A patch of strands and loops in which arginine, lysine and aspartate lie beside leucine and isoleucine poses a mixed chemical problem: a binder has to cover nonpolar surface while accommodating charges of both signs. Here the patch belongs to a pentapeptide repeat-containing protein from Candidatus Uhrbacteria, and the binder is a 113-residue nanobody. All structures and outcomes are computed predictions, untested by experiment.

Target sequence, possibly a single domain: MAGGSVHLRSFSDCRFVRCIFSGCDLTGSTFSDCTFEQCDLSGVKLVDCGLRQVRFVRSKLLGVDFTRCTINFFALSFDDCLVESCNFSGLPMKGTKFLDSIVRECVFGRTNLSKSSFERTDLSDSVFHDANLSEADFSRAKNYAICPTTNKVAKAKFSLPEAVSLLRGLDIELE

Starting nanobody: EVQLVESGGGVVQPGGSLRLSCVASRINISTYFMAWYRQTPGNQRDWLATIFLSDSTDYADSVKGRFTVSRDNAKNTVYLQMNSLRPEDTALYYCRDEFSEYWGQGTLVTVSS

Folding the sequences together gives this model.
Amino acid sequence: MAGGSVHLRSFSDCRFVRCIFSGCDLTGSTFSDCTFEQCDLSGVKLVDCGLRQVRFVRSKLLGVDFTRCTINFFALSFDDCLVESCNFSGLPMKGTKFLDSIVRECVFGRTNLSKSSFERTDLSDSVFHDANLSEADFSRAKNYAICPTTNKVAKAKFSLPEAVSLLRGLDIELE
Amino acid sequence: EVQLVESGGGVVQPGGSLRLSCVASRINISTYFMAWYRQTPGNQRDWLATIFLSDSTDYADSVKGRFTVSRDNAKNTVYLQMNSLRPEDTALYYCRDEFSEYWGQGTLVTVSS
Repeated sequence: MAGGSVHLRSFSDCRFVRCIFSGCDLTGSTFSDCTFEQCDLSGVKLVDCGLRQVRFVRSKLLGVDFTRCTINFFALSFDDCLVESCNFSGLPMKGTKFLDSIVRECVFGRTNLSKSSFERTDLSDSVFHDANLSEADFSRAKNYAICPTTNKVAKAKFSLPEAVSLLRGLDIELE
Repeated sequence: EVQLVESGGGVVQPGGSLRLSCVASRINISTYFMAWYRQTPGNQRDWLATIFLSDSTDYADSVKGRFTVSRDNAKNTVYLQMNSLRPEDTALYYCRDEFSEYWGQGTLVTVSS
């Protein structure tokens, strides 16, 4: 089950601890029910890669393009992670959790994030456009910039005072 | 360019305590995984402790229960509290971002009678 350097491999129930995958080409590989703990996955290439119930814990992901992943059973989560300059556009990410994390300079264009969670997560410079954020949980999230007229935000949870930032998407002046 | 300045080293007797400090510049430590390492002559640097974004911590078995990592984000400073020091803790101590390749000059801790 434990993986090596990797094209076209399947990993099931693997736990990767303190592994350096930076710059690795994972093209065509599948990860099912895997956990990456204290790993560096910066710059990994995920073309035709399956991520099926993958948990990232205390890990660093810089400059990762998830848009080329296969979407069948696509599911992942982030806990206490640095996620920076990653692209999640167009992905089926219902219920996805980004908890206690820094998620900065990421793109969520046309992403289905309904019922997702960004609890206690710093969203500096991350972009949401045409995303479904219905019922998403932004409790104690900070530094988000979400336009409520171009993203679906029905029943999403926000905390004051940070929720005031939603008004900035309306091109109004606040005093 | 990141700069990390370790301080607080010195000479102590076995069983003693020291508190090391690491002051960072050009980064905000609140967005980094900050770690402590130590090195004895002729050996590779050994990982000791890491403090994560949520302020959760992890320790090497050799120091668990004796060393505590903490940070003060307002002062941009990471600390290592070292208790119950032993002669084998004698080393040059470094802080750094867990995933960086940068190493500072370190601070020397000598435990001897």

Numbering is sequential along each chain and follows no antibody scheme. The starting binder meets the target through T31 and F33 in CDR1, W47 in the framework, F52, L53, S54, S56 and D58 in CDR2, and F99 in CDR3. Each step edits the working design, the best binder so far, and is judged against it.

Step 1 changes S to F at position 54 and T to M at position 57. S54 hydrogen-bonds to target D80 through backbone and side chain, while T57 only grazes target R58. Predicted binding under these edits is impaired, and both are discarded. F54 rests against target D100 and S101, and M57 stays peripheral. A bulky ring may suit this polar spot poorly, although neither edit is tested alone.

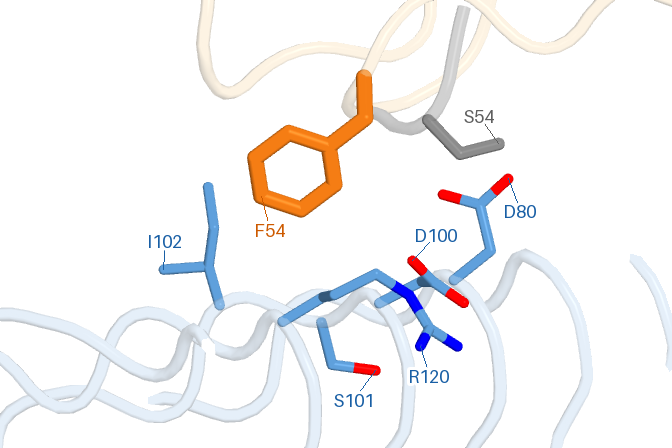
S to F at position 54 near target D80, D100 and S101, with the old side chain gray, the new one orange and target residues blue. The close-ups each come from a single predicted structure, whose polar contacts are dashed; only those that persist from model to model count as bonds in the text.

Step 2 changes F to Y at position 52 and L to S at position 53. F52 lies against target Q38 and R58; L53 covers target C81, L82 and I102 and makes a backbone hydrogen bond to target D80. After these edits, the binder is predicted to hold on far more loosely than the working design does. No reliable pose emerges. Serine probably leaves the nonpolar patch uncovered, and the tyrosine hydroxyl may also interfere.

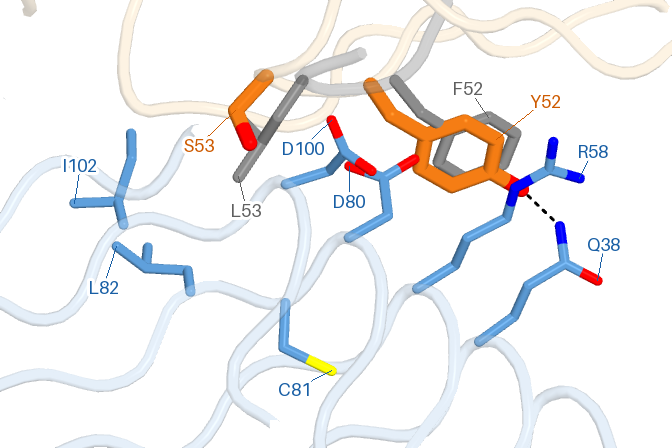
F to Y at position 52 and L to S at position 53, near target Q38, R58, L82 and I102.

Step 3 changes F to L at position 99, where the ring touches target Q38, C39, D40 and K60. For modelled binding, the edit is detrimental. The variant cannot be placed with confidence. Since leucine is also hydrophobic, the size or flat face of phenylalanine seems to matter.

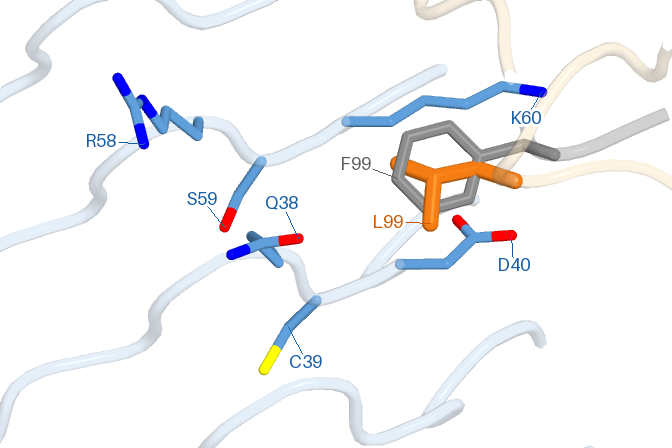
F to L at position 99, near target Q38, C39, D40 and K60.

Step 4 changes L to E at position 53 and S to Y at position 54. Both old residues hydrogen-bond to target D80, and the leucine also covers the nonpolar patch. Carrying these edits, the binder is expected to bind far worse than the working design. Its pose is uncertain, but glutamate would plausibly bring a negative charge onto nonpolar surface beside an aspartate, and tyrosine may add crowding.

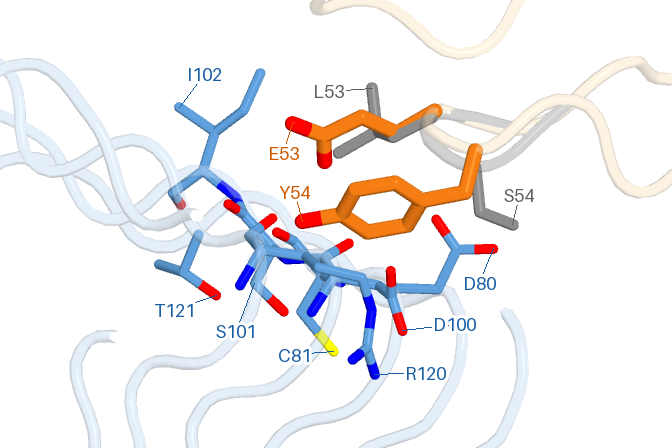
L to E at position 53 and S to Y at position 54, laid onto the earlier pose near target D80, D100 and I102.

Step 5 changes F to E at position 52 and S to R at position 54, replacing the ring on target Q38 and R58 and the serine bonded to target D80. Modelling suggests a large loss of affinity. No dependable complex forms. The new charges look complementary to target R58 and D80, but may be unable to make up for lost packing.

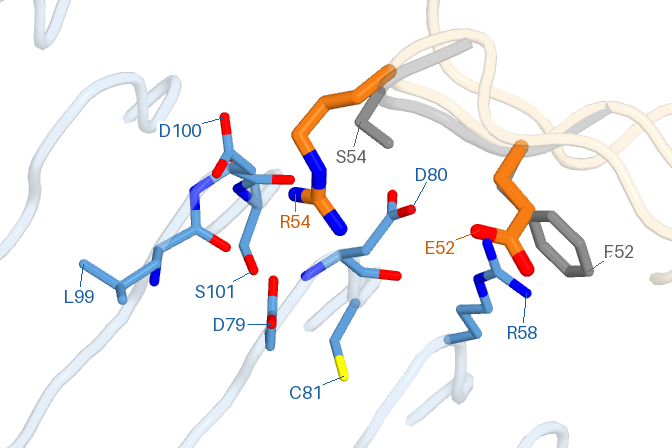
F to E at position 52 and S to R at position 54, laid onto the earlier pose near target R58, D80 and D100.

Step 6 changes F to G at position 52 and F to P at position 99, whose rings together cover target Q38, C39, D40, R58 and K60. Adding these edits should make binding much weaker. The binder finds no convincing placement, probably because neither replacement supplies comparable surface; both may also alter loop shape. The starting sequence remains the working design.

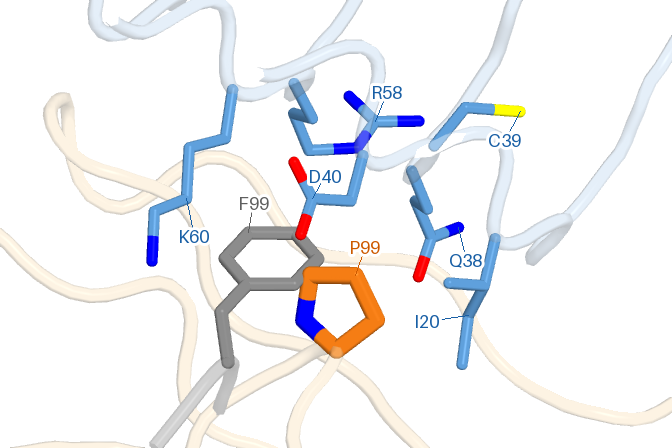
F to P at position 99, near target Q38, C39, D40 and K60.

Step 7 changes E to R at position 98, a CDR3 residue that just brushes target R18. Computed binding under this edit is improved, and R98 is carried forward. The new arginine sits near the like charge of target R18, which does not explain the gain. The benefit may be indirect, since binder T31 now reaches target R104 and binder F33 reaches target L82.

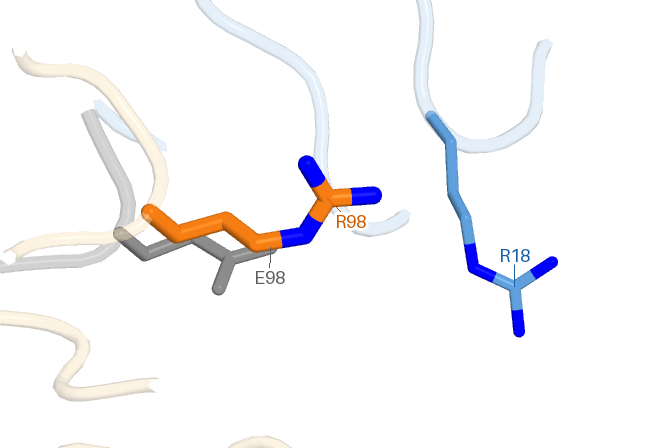
E to R at position 98, near target R18.

Step 8 changes F to D at position 99, where the ring now touches target I20 as well as Q38, C39, D40 and K60. After this edit, the binder is predicted to hold on more loosely than the working design does. D99 keeps contact with target K60 but lies close to target D40, and the packing that binder T31 and F33 gained in step 7 disappears. Charge repulsion and lost ring surface are likely causes.

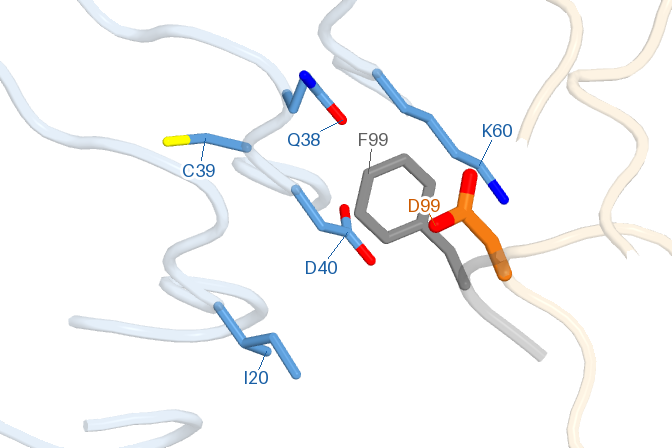
F to D at position 99, near target I20, D40 and K60.

Step 9 changes F to N at position 52 and S to N at position 56. F52 rests on target Q38 and R58, and S56 hydrogen-bonds to target R58 and D80. For predicted binding, the pair is strongly detrimental. The pose is unresolved. Asparagine may be too small and polar to replace the ring, too large to replace the serine, or both.

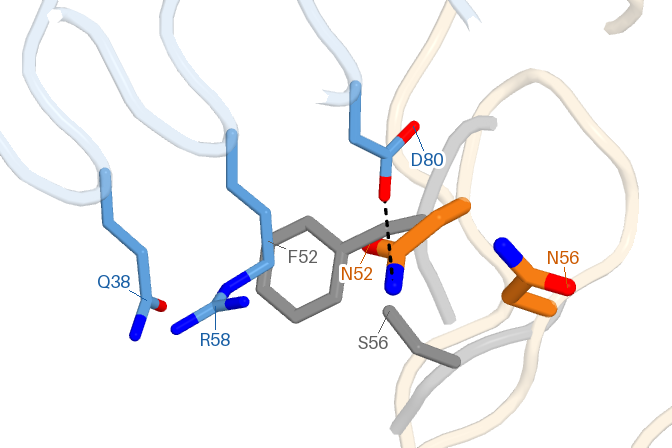
F to N at position 52 and S to N at position 56, near target Q38, R58 and D80.

Step 10 changes T to Q at position 31 and S to V at position 54. T31 touches target I102 and R104, while S54 bonds to target D80. Carrying these edits, the binder is predicted to bind better than the working design, and both are kept. Q31 stays on target I102 and hydrogen-bonds to target R104. V54 trades the serine's bonds for packing against target D100, and binder L53 shifts its packing from target C81 toward D80 and S101. Glutamine's longer reach, the resettled CDR2 or both could be responsible.

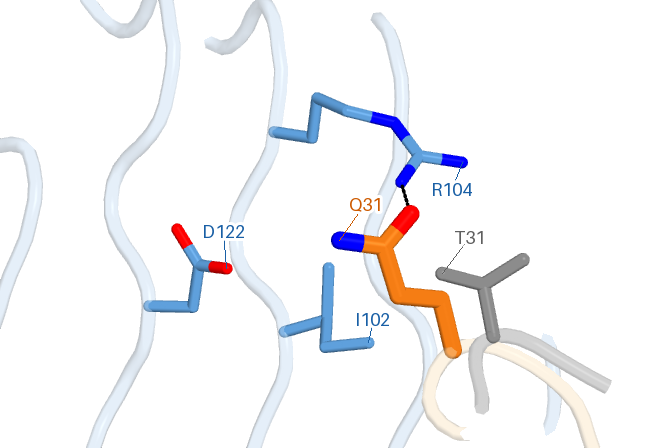
T to Q at position 31, near target I102, R104 and D122.

Step 11 changes Y to D at position 32 in CDR1 and S to G at position 100 in CDR3. Y32 scarcely meets target L82, and binder S100 has no persistent contact. Modelling suggests that the binder gains affinity, and both edits join the working design. The new residues are as peripheral as the old, so the contacts do not account for the gain.

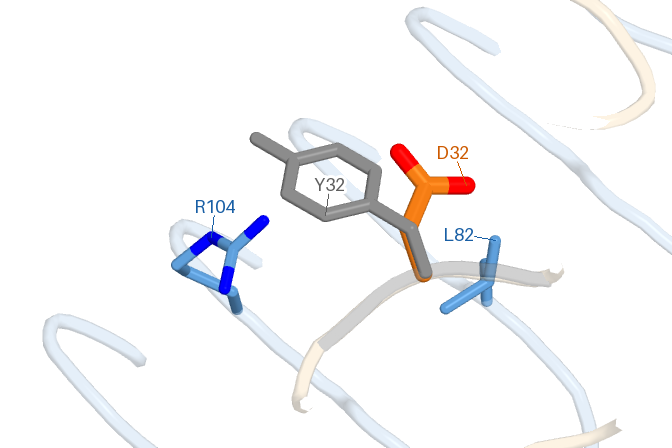
Y to D at position 32, near target L82 and R104.

Step 12 changes V to S at position 54 and D to G at position 55. V54 leans on target D100, whereas D55 makes no lasting contact. Adding these edits is expected to make binding weaker. S54 recovers its hydrogen bonds to target D80, and G55 stays clear of the target. Those bonds may be worth less than valine's packing, or glycine may loosen the loop.

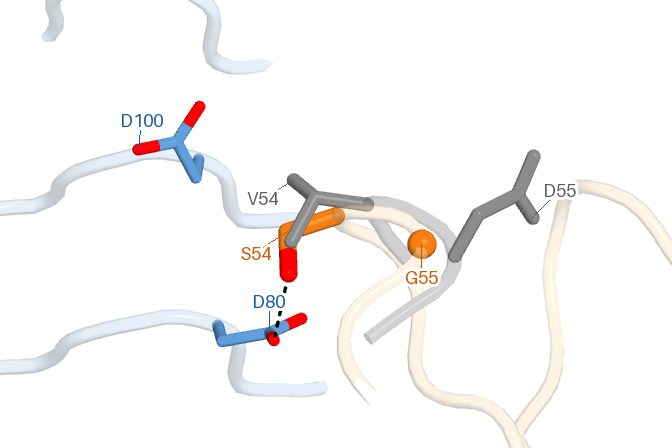
V to S at position 54 and D to G at position 55, near target D80 and D100.

Step 13 changes V to I at position 54, again at the contact with target D100. Predicted binding under this edit is essentially preserved, and the working design keeps valine. I54 touches the same aspartate, suggesting that the extra carbon fits but adds little.

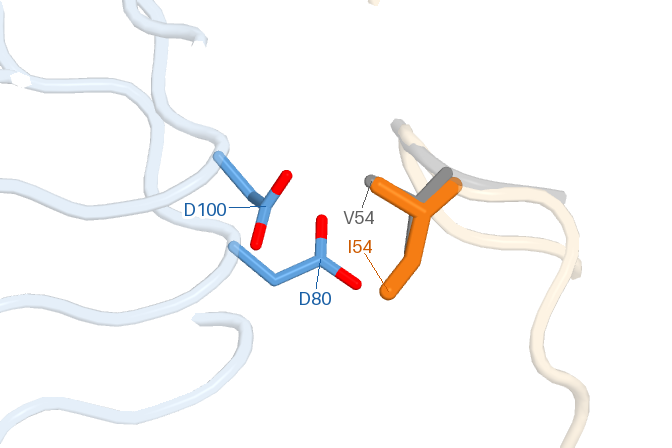
V to I at position 54, near target D80 and D100.

Step 14 changes Q to W at position 31 and L to N at position 53. Q31 touches target I102 and now hydrogen-bonds to target R104 and D122; L53 lies against target D80, L82, S101 and I102. After these edits, the modelled binder holds on more loosely than the working design does. W31 meets the same partners without hydrogen bonds. N53 adds bonds to target D80 and the backbone of target C81 and D100 but leaves target L82, and binder F33 loses contact with target D80. The new polar bonds apparently fail to repay what the pair gives up.

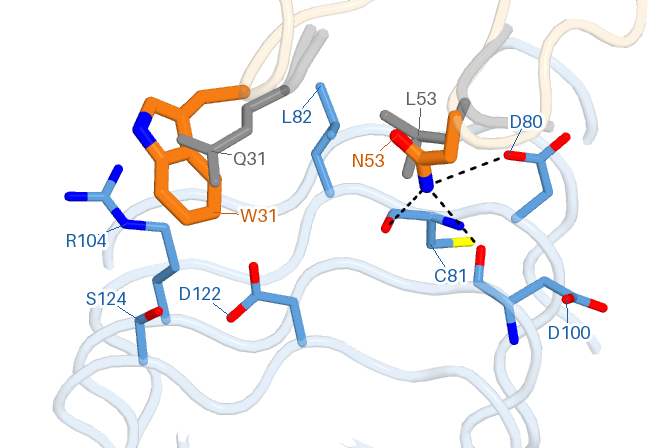
Q to W at position 31 and L to N at position 53, near target D80, L82, R104 and D122.

Step 15 changes F to W at position 52 and D to S at position 58. F52 covers target Q38 and R58, while binder D58 forms a salt bridge with target R18 and a hydrogen bond with target Q38. For computed binding, the pair is highly detrimental. W52 keeps the old ring's partners, but S58 makes neither bond, and binder W47 parts from target R18. Losing the hold on that arginine is a plausible cause, though tryptophan's bulk may contribute.

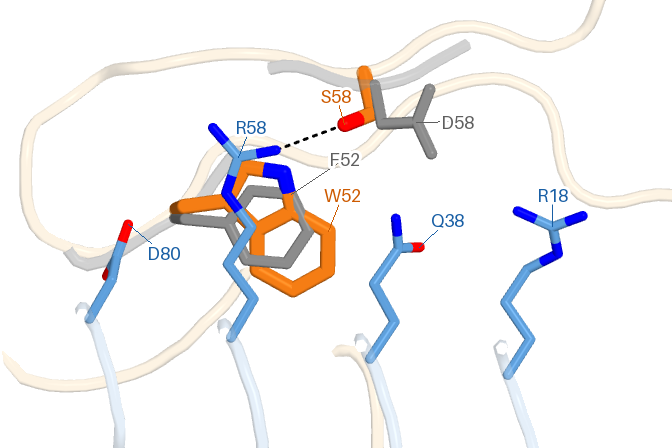
F to W at position 52 and D to S at position 58, near target R18, Q38 and R58.

Step 16 changes F to N at position 52 and L to V at position 53, replacing the ring on target Q38 and R58 and the leucine on target L82 and I102. Carrying these edits, the binder is expected to bind far worse than the working design. No trustworthy pose results. Loss of the ring is again a likely factor, and valine may lack leucine's reach.

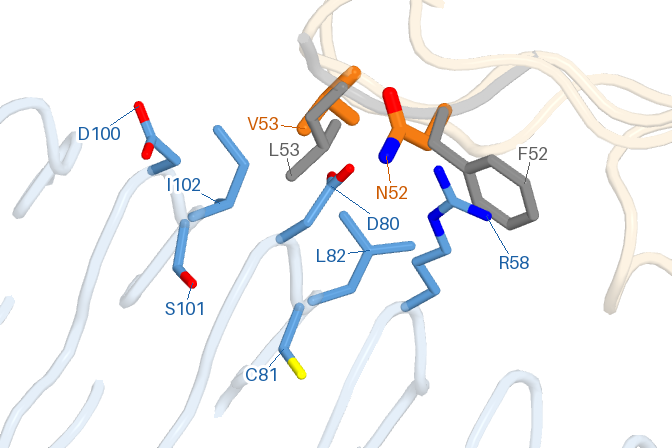
F to N at position 52 and L to V at position 53, laid onto the earlier pose near target R58, L82 and I102.

Step 17 changes D to Y at position 32 and D to N at position 58. D32 grazes target L82, and binder D58 bonds to target R18 and Q38. Modelling suggests that the binder loses much of its affinity. Y32 remains marginal, and N58 keeps the hydrogen bond but not the salt bridge. Binder W47 and F33 also lose contact with target R18 and D80, respectively. The charge at position 58 probably matters, although partly undoing step 11 may also cost.

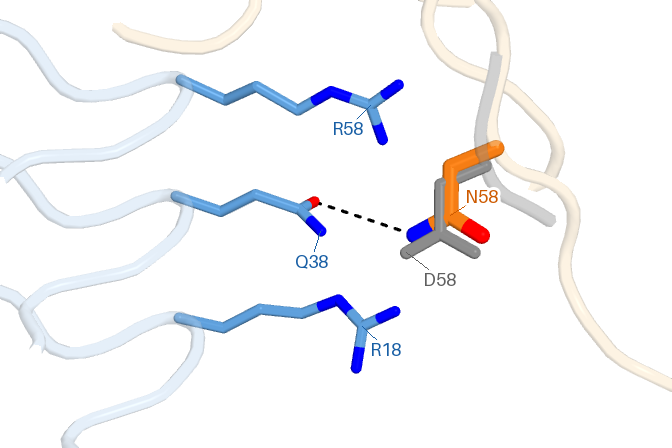
D to N at position 58, near target R18, Q38 and R58.

Step 18 changes F to W at position 52 and V to S at position 54, where the ring meets target Q38 and R58 and the valine meets target D100. Adding these edits is predicted to make binding much weaker. W52 retains the ring's contacts, S54 bonds to target D80, and binder F99 gains contact with target Q38. However, binder D58 switches its salt bridge from target R18 to target R58, and binder W47 leaves target R18. Both W52 variants lose these contacts with target R18, suggesting that the larger ring displaces the binder, though neither isolates the effect.

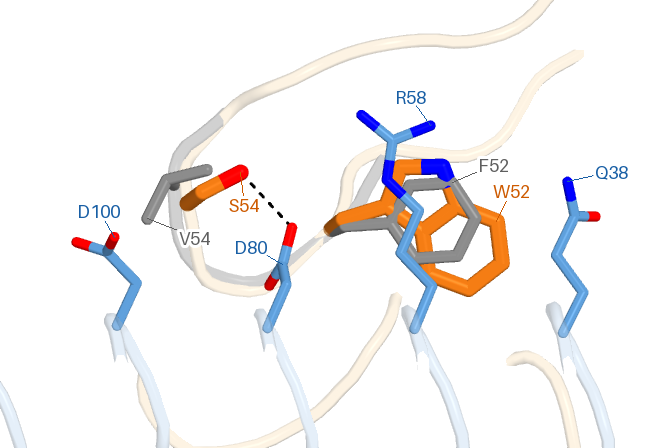
F to W at position 52 and V to S at position 54, near target Q38, R58, D80 and D100.

The best design is that of step 11, which has a confidently modelled interface and is predicted to bind far better than the start. It carries T to Q at position 31, Y to D at position 32, S to V at position 54, E to R at position 98 and S to G at position 100.

Final nanobody: EVQLVESGGGVVQPGGSLRLSCVASRINISQDFMAWYRQTPGNQRDWLATIFLVDSTDYADSVKGRFTVSRDNAKNTVYLQMNSLRPEDTALYYCRDRFGEYWGQGTLVTVSS

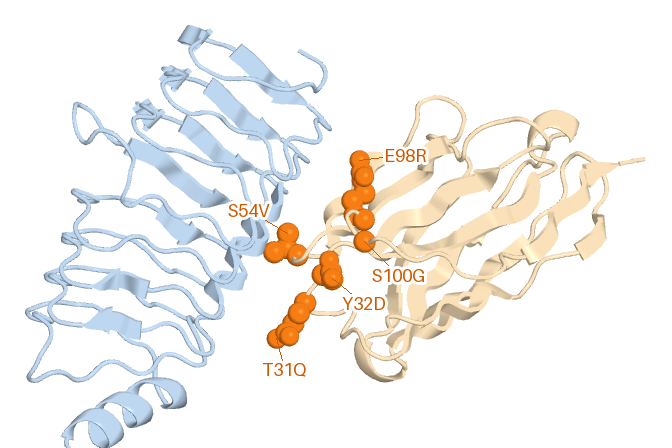
The final complex, with the target pale blue, the binder pale orange and side chains that differ from the start as orange spheres.

Against this target, the predictions favor well-fitted nonpolar side chains flanked by specific polar contacts. The packing comes from phenylalanine at position 52 on target Q38 and R58, leucine at 53 on target L82 and I102, and phenylalanine at 99 on target I20, C39, D40 and K60, supported by the unedited binder F33 and W47. Around them, the favored design has aspartate at 58 paired with target R18, serine at 56 bridging target R58 and D80, and glutamine at 31 bonding to target R104 and D122. Valine or isoleucine suits position 54. Binder R98 and the D32 and G100 pair help without an evident contact of their own.

The predictions disfavor leucine or aspartate at position 99. On the less certain evidence of paired edits, they also disfavor replacing F52, even with another aromatic residue, placing a polar or shorter side chain at 53 or an aromatic residue or arginine at 54, and removing the negative charge at 58.